User: The target is a NUDIX hydrolase from Kribbella: MTQSSWTVEPPPSASVTGTLSAAGVLLTDEHDRILMVSNPYREGLVLPGGGIEFDESPAQAAEREVEEELGLVVCVTRLLAVHHRTDPVQPAVTLYVFDADPIPSGTPLVLQPGEITETFWLTPAEAIRQHAFRGQLRLEAALQARATNQTIYLDDNHTLPGD
The starting minibinder is: GEDYRRKRMRELIKLIEYLLEKGGVSDNTRRVLEELLEQLKARLDDDDDDDDEEFLRRIIKILMEIVKDDDPKPFKIFMNILA

Predicted starting complex, target first:
Amino acid sequence: MTQSSWTVEPPPSASVTGTLSAAGVLLTDEHDRILMVSNPYREGLVLPGGGIEFDESPAQAAEREVEEELGLVVCVTRLLAVHHRTDPVQPAVTLYVFDADPIPSGTPLVLQPGEITETFWLTPAEAIRQHAFRGQLRLEAALQARATNQTIYLDDNHTLPGD
Amino acid sequence: GEDYRRKRMRELIKLIEYLLEKGGVSDNTRRVLEELLEQLKARLDDDDDDDDEEFLRRIIKILMEIVKDDDPKPFKIFMNILA
Repeated sequence: MTQSSWTVEPPPSASVTGTLSAAGVLLTDEHDRILMVSNPYREGLVLPGGGIEFDESPAQAAEREVEEELGLVVCVTRLLAVHHRTDPVQPAVTLYVFDADPIPSGTPLVLQPGEITETFWLTPAEAIRQHAFRGQLRLEAALQARATNQTIYLDDNHTLPGD
Repeated sequence: GEDYRRKRMRELIKLIEYLLEKGGVSDNTRRVLEELLEQLKARLDDDDDDDDEEFLRRIIKILMEIVKDDDPKPFKIFMNILA
């Protein structure tokens, strides 16, 4: 049975798949405070970042989102954490947290309208306490990874490798 | 557990209210969002949390389908919530 000339199915929507991915940046200031942001559509604070688009790497997405959300050009320096989170009611998500060189807390920011409501420079303890629902362990892992000069994989609620 | 699922419902309510007010959604999407909002609020007011997981799965599936076909901005915001 011969195939006619080239046949291409339309690609499925790249924006709706079985697994989602996002990337963020652990930006700190000269006093080791963490830059956290709020959104008009959620409670609690998150690291700057967002969804990874089809034509970029996680590191590129992290840099792009920081520029879009805050008007900052940053260069990510290394990967701190990868968090694969499953959920019984939504697609699984793989989240990447990158490190970057510190910036002064007085650095001017240009907040993306409709996306970023406020920014806060918080101590690590404050940032963990105020983190939006479901992200505290990821932030803790990123901070631990920075402190121990390693990369941490969180498999749902557990670190791999080893306790 | 059940506190986790109720938190998800409140999170979705806040998202839907934002989309209805500021999201620039089509009339068809607006109608669906208003219905979902009503169902979520009614479910939270009900002390019976039986089948909250199946209810949430259905709500999230509908949300993913309607915002995918609409304006890219509501879809990006919804995906941020899922992440």

Reply: All structures and binding effects here are computed, not measured.

User: What does Y4F+E53R do to the binder?

Reply: It is predicted to diminish binding. In helix 1, F4 lacks the hydroxyl that Y4 uses to hydrogen-bond to the target's D87, and it keeps contact with F133 but not R134. In helix 3, binder R53 touches the target's P88 and V89 just as the glutamate does. Binder N80 also loses the target's Y41. Either replacement could be responsible.

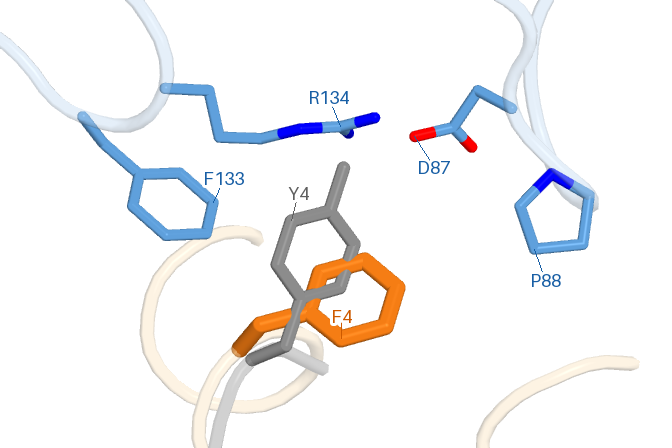
Y4F is shown near the target's D87, P88, F133 and R134, with the old side chain gray, the new one orange and target residues blue. Dashes in these pictures mark polar contacts in a single prediction; only those that persist from model to model count as bonds in the text.

User: What about R57F+I81Q?

Reply: The modelled interface deteriorates. F57 still rests against the target's V89, but its ring cannot donate arginine's hydrogen bond to the P88 backbone. In helix 4, Q81 stays beside the target's Y41 while losing the backbone hydrogen bond to R134. Both losses may contribute.

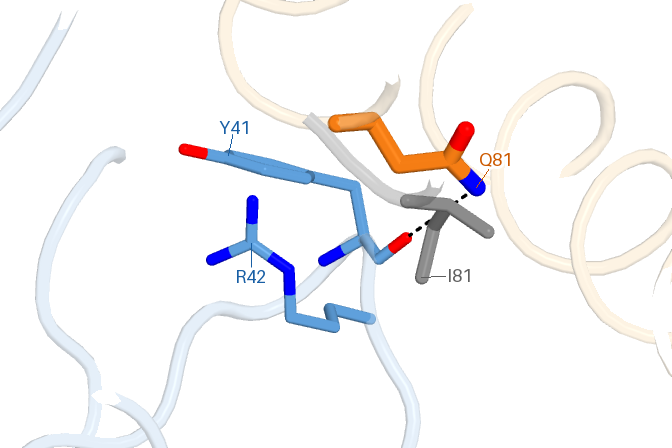
I81Q is shown with the target's Y41 and R42.

User: And Y4A+F75L?

Reply: This variant is a poorer predicted binder. Alanine only grazes the target's F133, giving up tyrosine's contacts with D87 and R134, although binder R8 gains a salt bridge to D87. Position 75 has no lasting target contact with either side chain. That points toward Y4A, but an effect of F75L on the fold remains possible.

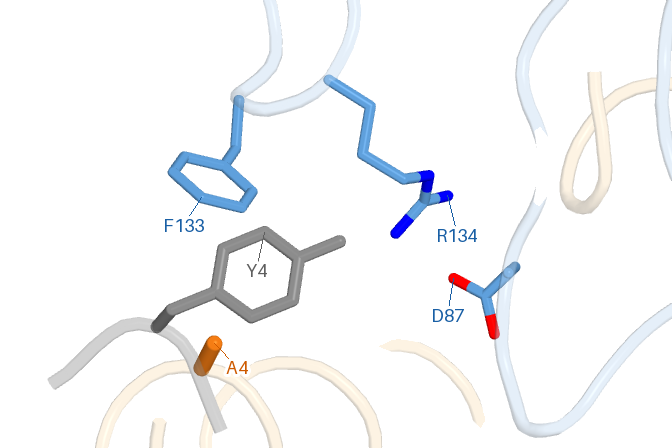
Y4A is shown with the target's D87, F133 and R134.

User: How does E65V fare?

Reply: Predicted affinity is essentially unchanged. The binder's E65, in helix 3, makes no persistent target contact. Valine reaches the target's P11, apparently to little effect, so the starting design remains the current lead.

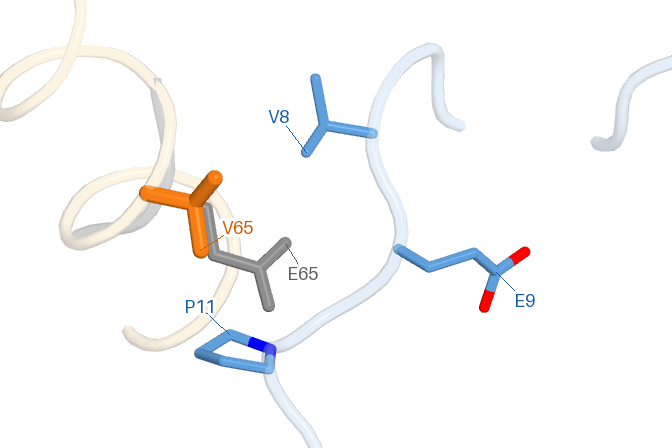
E65V is shown near the target's V8, E9 and P11, with the old binder overlaid on the new pose.

User: What happens with E11Q+K76E?

Reply: Predicted affinity is far lower. Neutral Q11 touches the target's F133 but gives up the salt bridge to R134. In helix 4, K76 pairs with the target's E65 and E68, despite lying near R64. Glutamate forfeits those bridges and sits by the target's like-charged E53. Binder N80 also loses its hydrogen bonds to Y41 and E115. Disrupted charge pairing is a likely cause, though neither replacement is isolated.

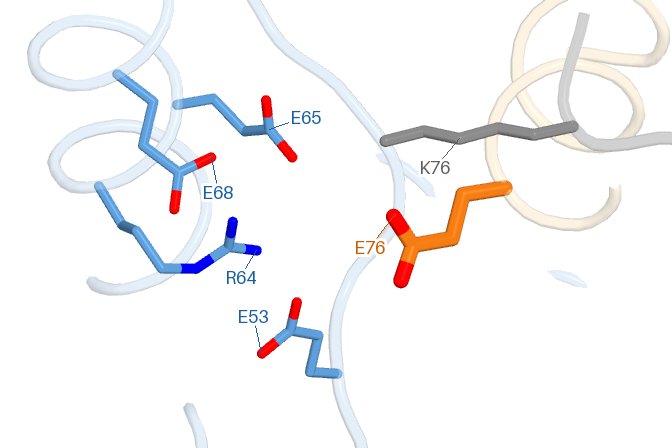
K76E is shown with the target's E53, R64, E65 and E68.

User: What does Y18H do?

Reply: It is expected to reduce affinity. Y18, in helix 1, lies against the target's P40 and Y41 and hydrogen-bonds to the G114 backbone. Histidine keeps that bond and Y41 but loses P40. The binder also shifts, taking its K7 and R8 away from the target's F133. The larger tyrosine ring may seat this helix better.

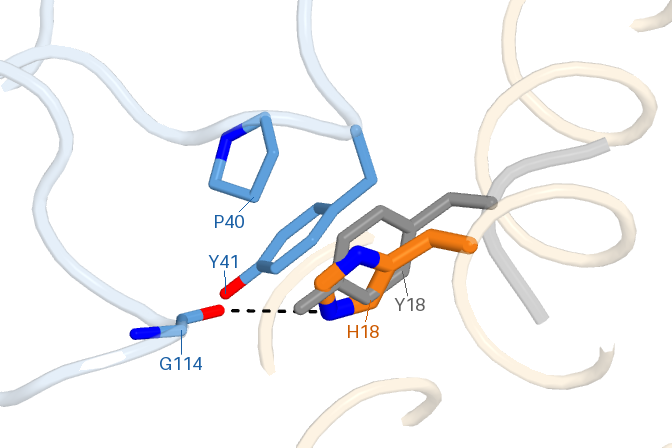
Y18H is shown with the target's P40, Y41 and G114.

User: How about K76T+A83Y?

Reply: The modelled interface deteriorates. Short, neutral T76 loses lysine's salt bridges and merely brushes the target's E65. At the binder's C-terminus, Y83 reaches the target's V46 and L95, but the backbone hydrogen bond to R85 disappears and the pose moves. The new hydrophobic contacts seem not to offset the polar losses.

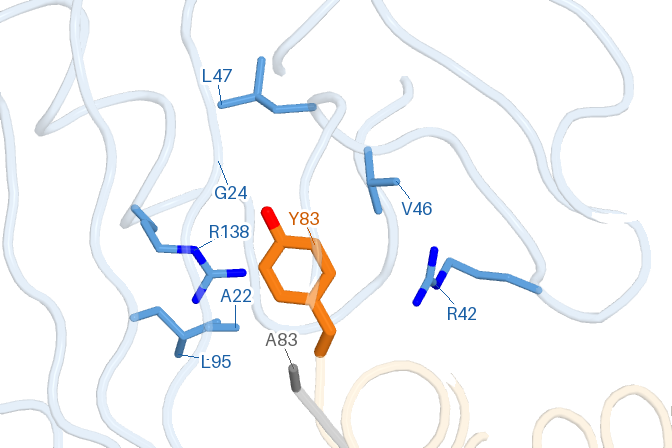
A83Y is shown with the target's A22, G24, R42, V46, L47, L95 and R138.

User: And M64V+F75Q?

Reply: The pair is predicted to diminish binding. M64, in helix 3, touches the target's P91, whereas the shorter valine meets V16. Position 75 again makes no stable target contact. Losing P91 may matter, but so might placing a polar side chain at 75 or a branched one within the helix at 64.

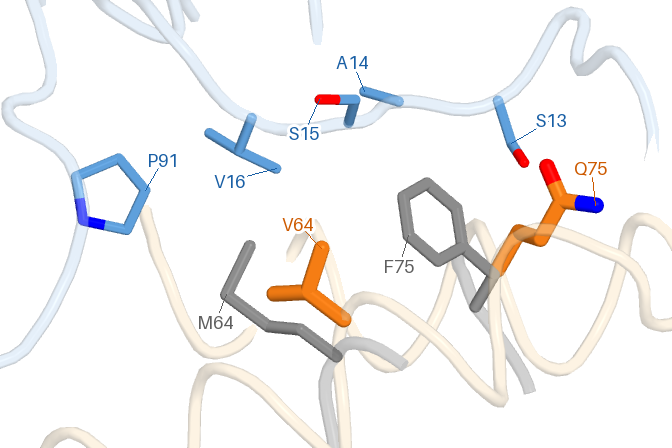
M64V+F75Q is shown with the target's S13, A14, S15, V16 and P91.

User: What is the effect of K14I?

Reply: It is predicted to boost binding, and this variant becomes the current lead. K14, in helix 1, lies against the target's Y41, R42 and E43 without forming a salt bridge. Isoleucine keeps Y41 and E43, and may offer a better nonpolar surface while removing a positive charge near R42. Elsewhere, binder R8 gains a salt bridge to the target's D87, binder K76 trades the target's E65 and E68 for E53, and binder N80 loses its backbone bond to R42.

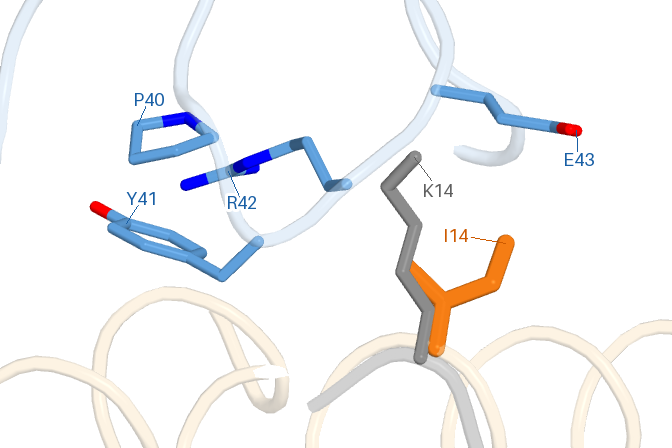
K14I is shown with the target's P40, Y41, R42 and E43.

User: On that background, what does Y4D do?

Reply: Predicted affinity stays about level, so Y4 is retained. Aspartate keeps contact with the target's F133 but loses D87 and R134, and binder R8 loses its salt bridge to D87. The contacts don't explain this tolerance, which cautions against blaming position 4 alone for the earlier paired results.

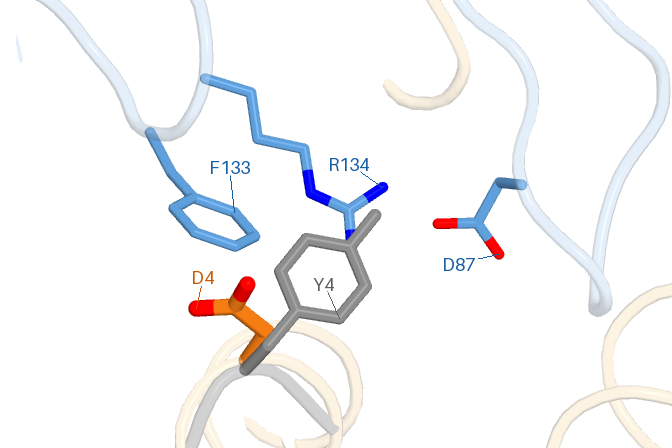
Y4D is shown with the target's D87, F133 and R134.

User: What about R57N+A83G?

Reply: This is a much poorer predicted binder. N57 keeps the target's V89 but loses the hydrogen bond to the P88 backbone, while G83's backbone bonds to R138 instead of R85. The binder shifts, separating its Y4 from D87, its E53 from P88 and its L56 from V89. A shorter side chain at 57 and a more flexible terminus could each loosen the pose.

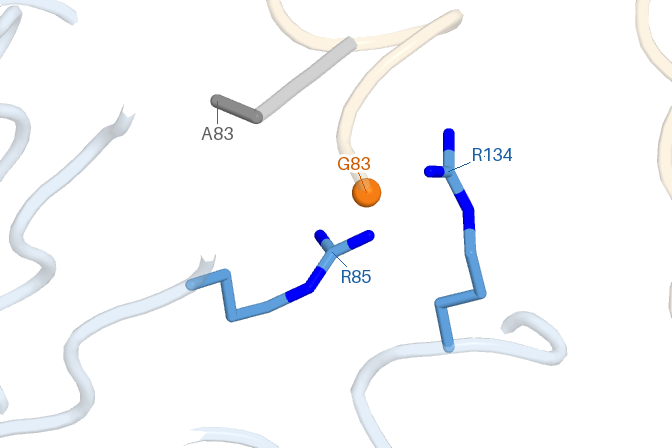
A83G is shown near the target's R85 and R134, with the old binder overlaid on the new pose.

User: How does K7Q fare?

Reply: Predicted affinity is lower. Both side chains touch the target's F133 from helix 1, so the differences lie elsewhere. Binder Y4 gains a hydrogen bond to R134, but binder R8 loses D87 and F133, and binder I81 loses its backbone bond to R134. Any cost may therefore be indirect.

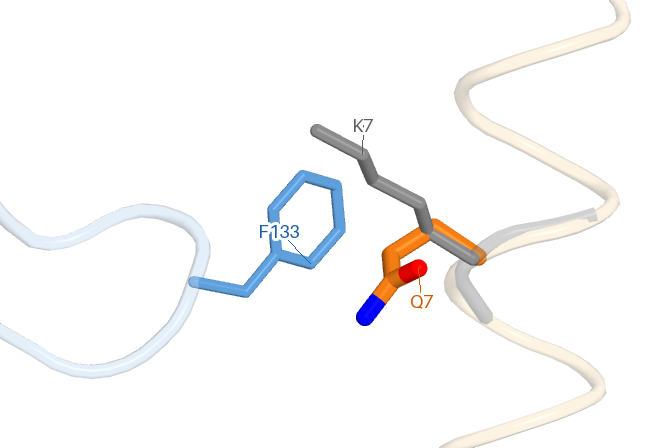
K7Q is shown with the target's F133.

User: And R5F+E65V?

Reply: The modelled interface improves, and both replacements join K14I in the current lead. R5, in helix 1, has no lasting target contact, whereas F5 settles against the target's P88 and V89, a nonpolar patch suited to an aromatic ring. Binder N80 regains its backbone bond to R42. V65 makes no steady contact, and E65V alone was neutral on the starting design, so R5F is the likelier contributor.

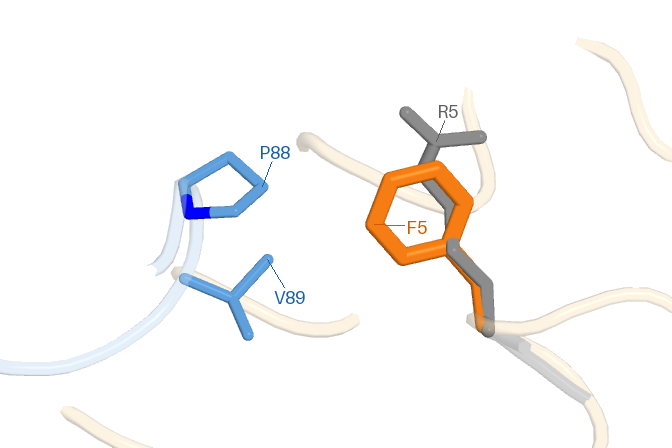
R5F is shown with the target's P88 and V89.

User: What does K7Q+Y18H do to that design?

Reply: It is expected to reduce affinity. Q7 still touches the target's F133. H18 keeps P40 and Y41 this time but loses the hydrogen bond to the G114 backbone. Histidine thus reproduces only part of tyrosine's contacts in either variant, which may explain the decline.

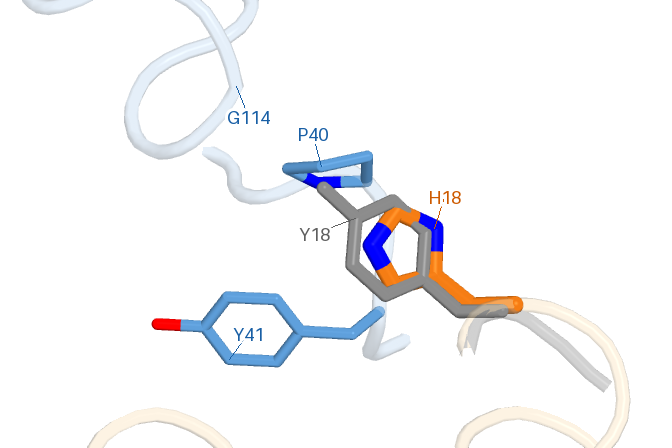
Y18H is shown with the target's P40, Y41 and G114.

User: And K7Q alone on the current lead?

Reply: Predicted binding hardly changes, so K7 stays. Glutamine preserves the contact with the target's F133, and binder V65 picks up P11. This suggests that Y18H drives the preceding decline, and that the cost of K7Q depends on its background.

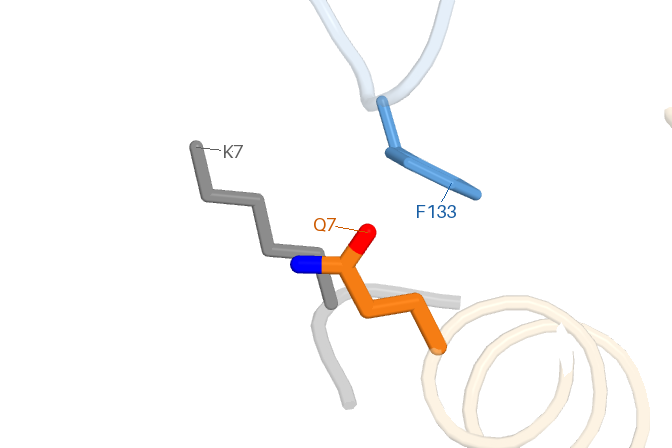
K7Q is shown with the target's F133.

User: Which design is best overall?

Reply: R5F+K14I+E65V, a far better predicted binder than the start: GEDYFRKRMRELIILIEYLLEKGGVSDNTRRVLEELLEQLKARLDDDDDDDDEEFLRRIIKILMVIVKDDDPKPFKIFMNILA

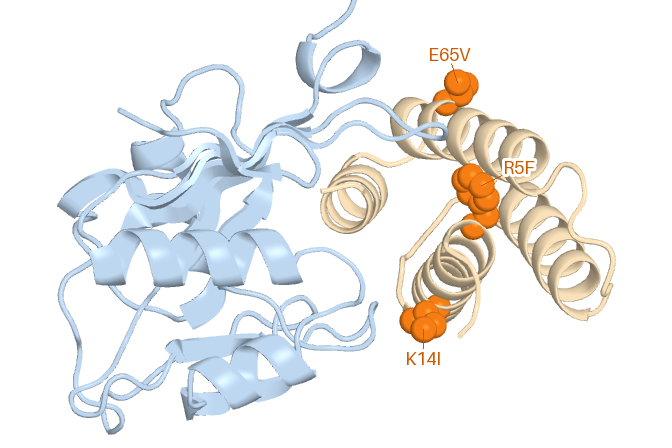
The final complex is shown with the target pale blue, the binder pale orange and side chains that differ from the start as orange spheres.

User: What does this target want from a binder?

Reply: The predictions favor nonpolar side chains against its loops: isoleucine at binder position 14 beside Y41, and probably phenylalanine at 5 against P88 and V89. Binder L56, I60 and M64 cover the target's V89 to P91, while M79 and L82 meet L20. Tyrosine is preferred over histidine at 18, where it combines ring contact with a hydrogen bond to the target's G114.

On evidence from paired replacements, they also favor an acid at binder position 11 for the target's R134, a base at 76 for its nearby glutamates, arginine at 57 for the P88 backbone, and alanine at 83 for the backbone bond to R85. Binder R8 and N80 supply further polar links, though neither is varied. Positions 4, 7 and 65 tolerate some change, depending on the background. Avoid removing those charge pairs, or trading backbone hydrogen bonds for bulk or flexibility at the C-terminus.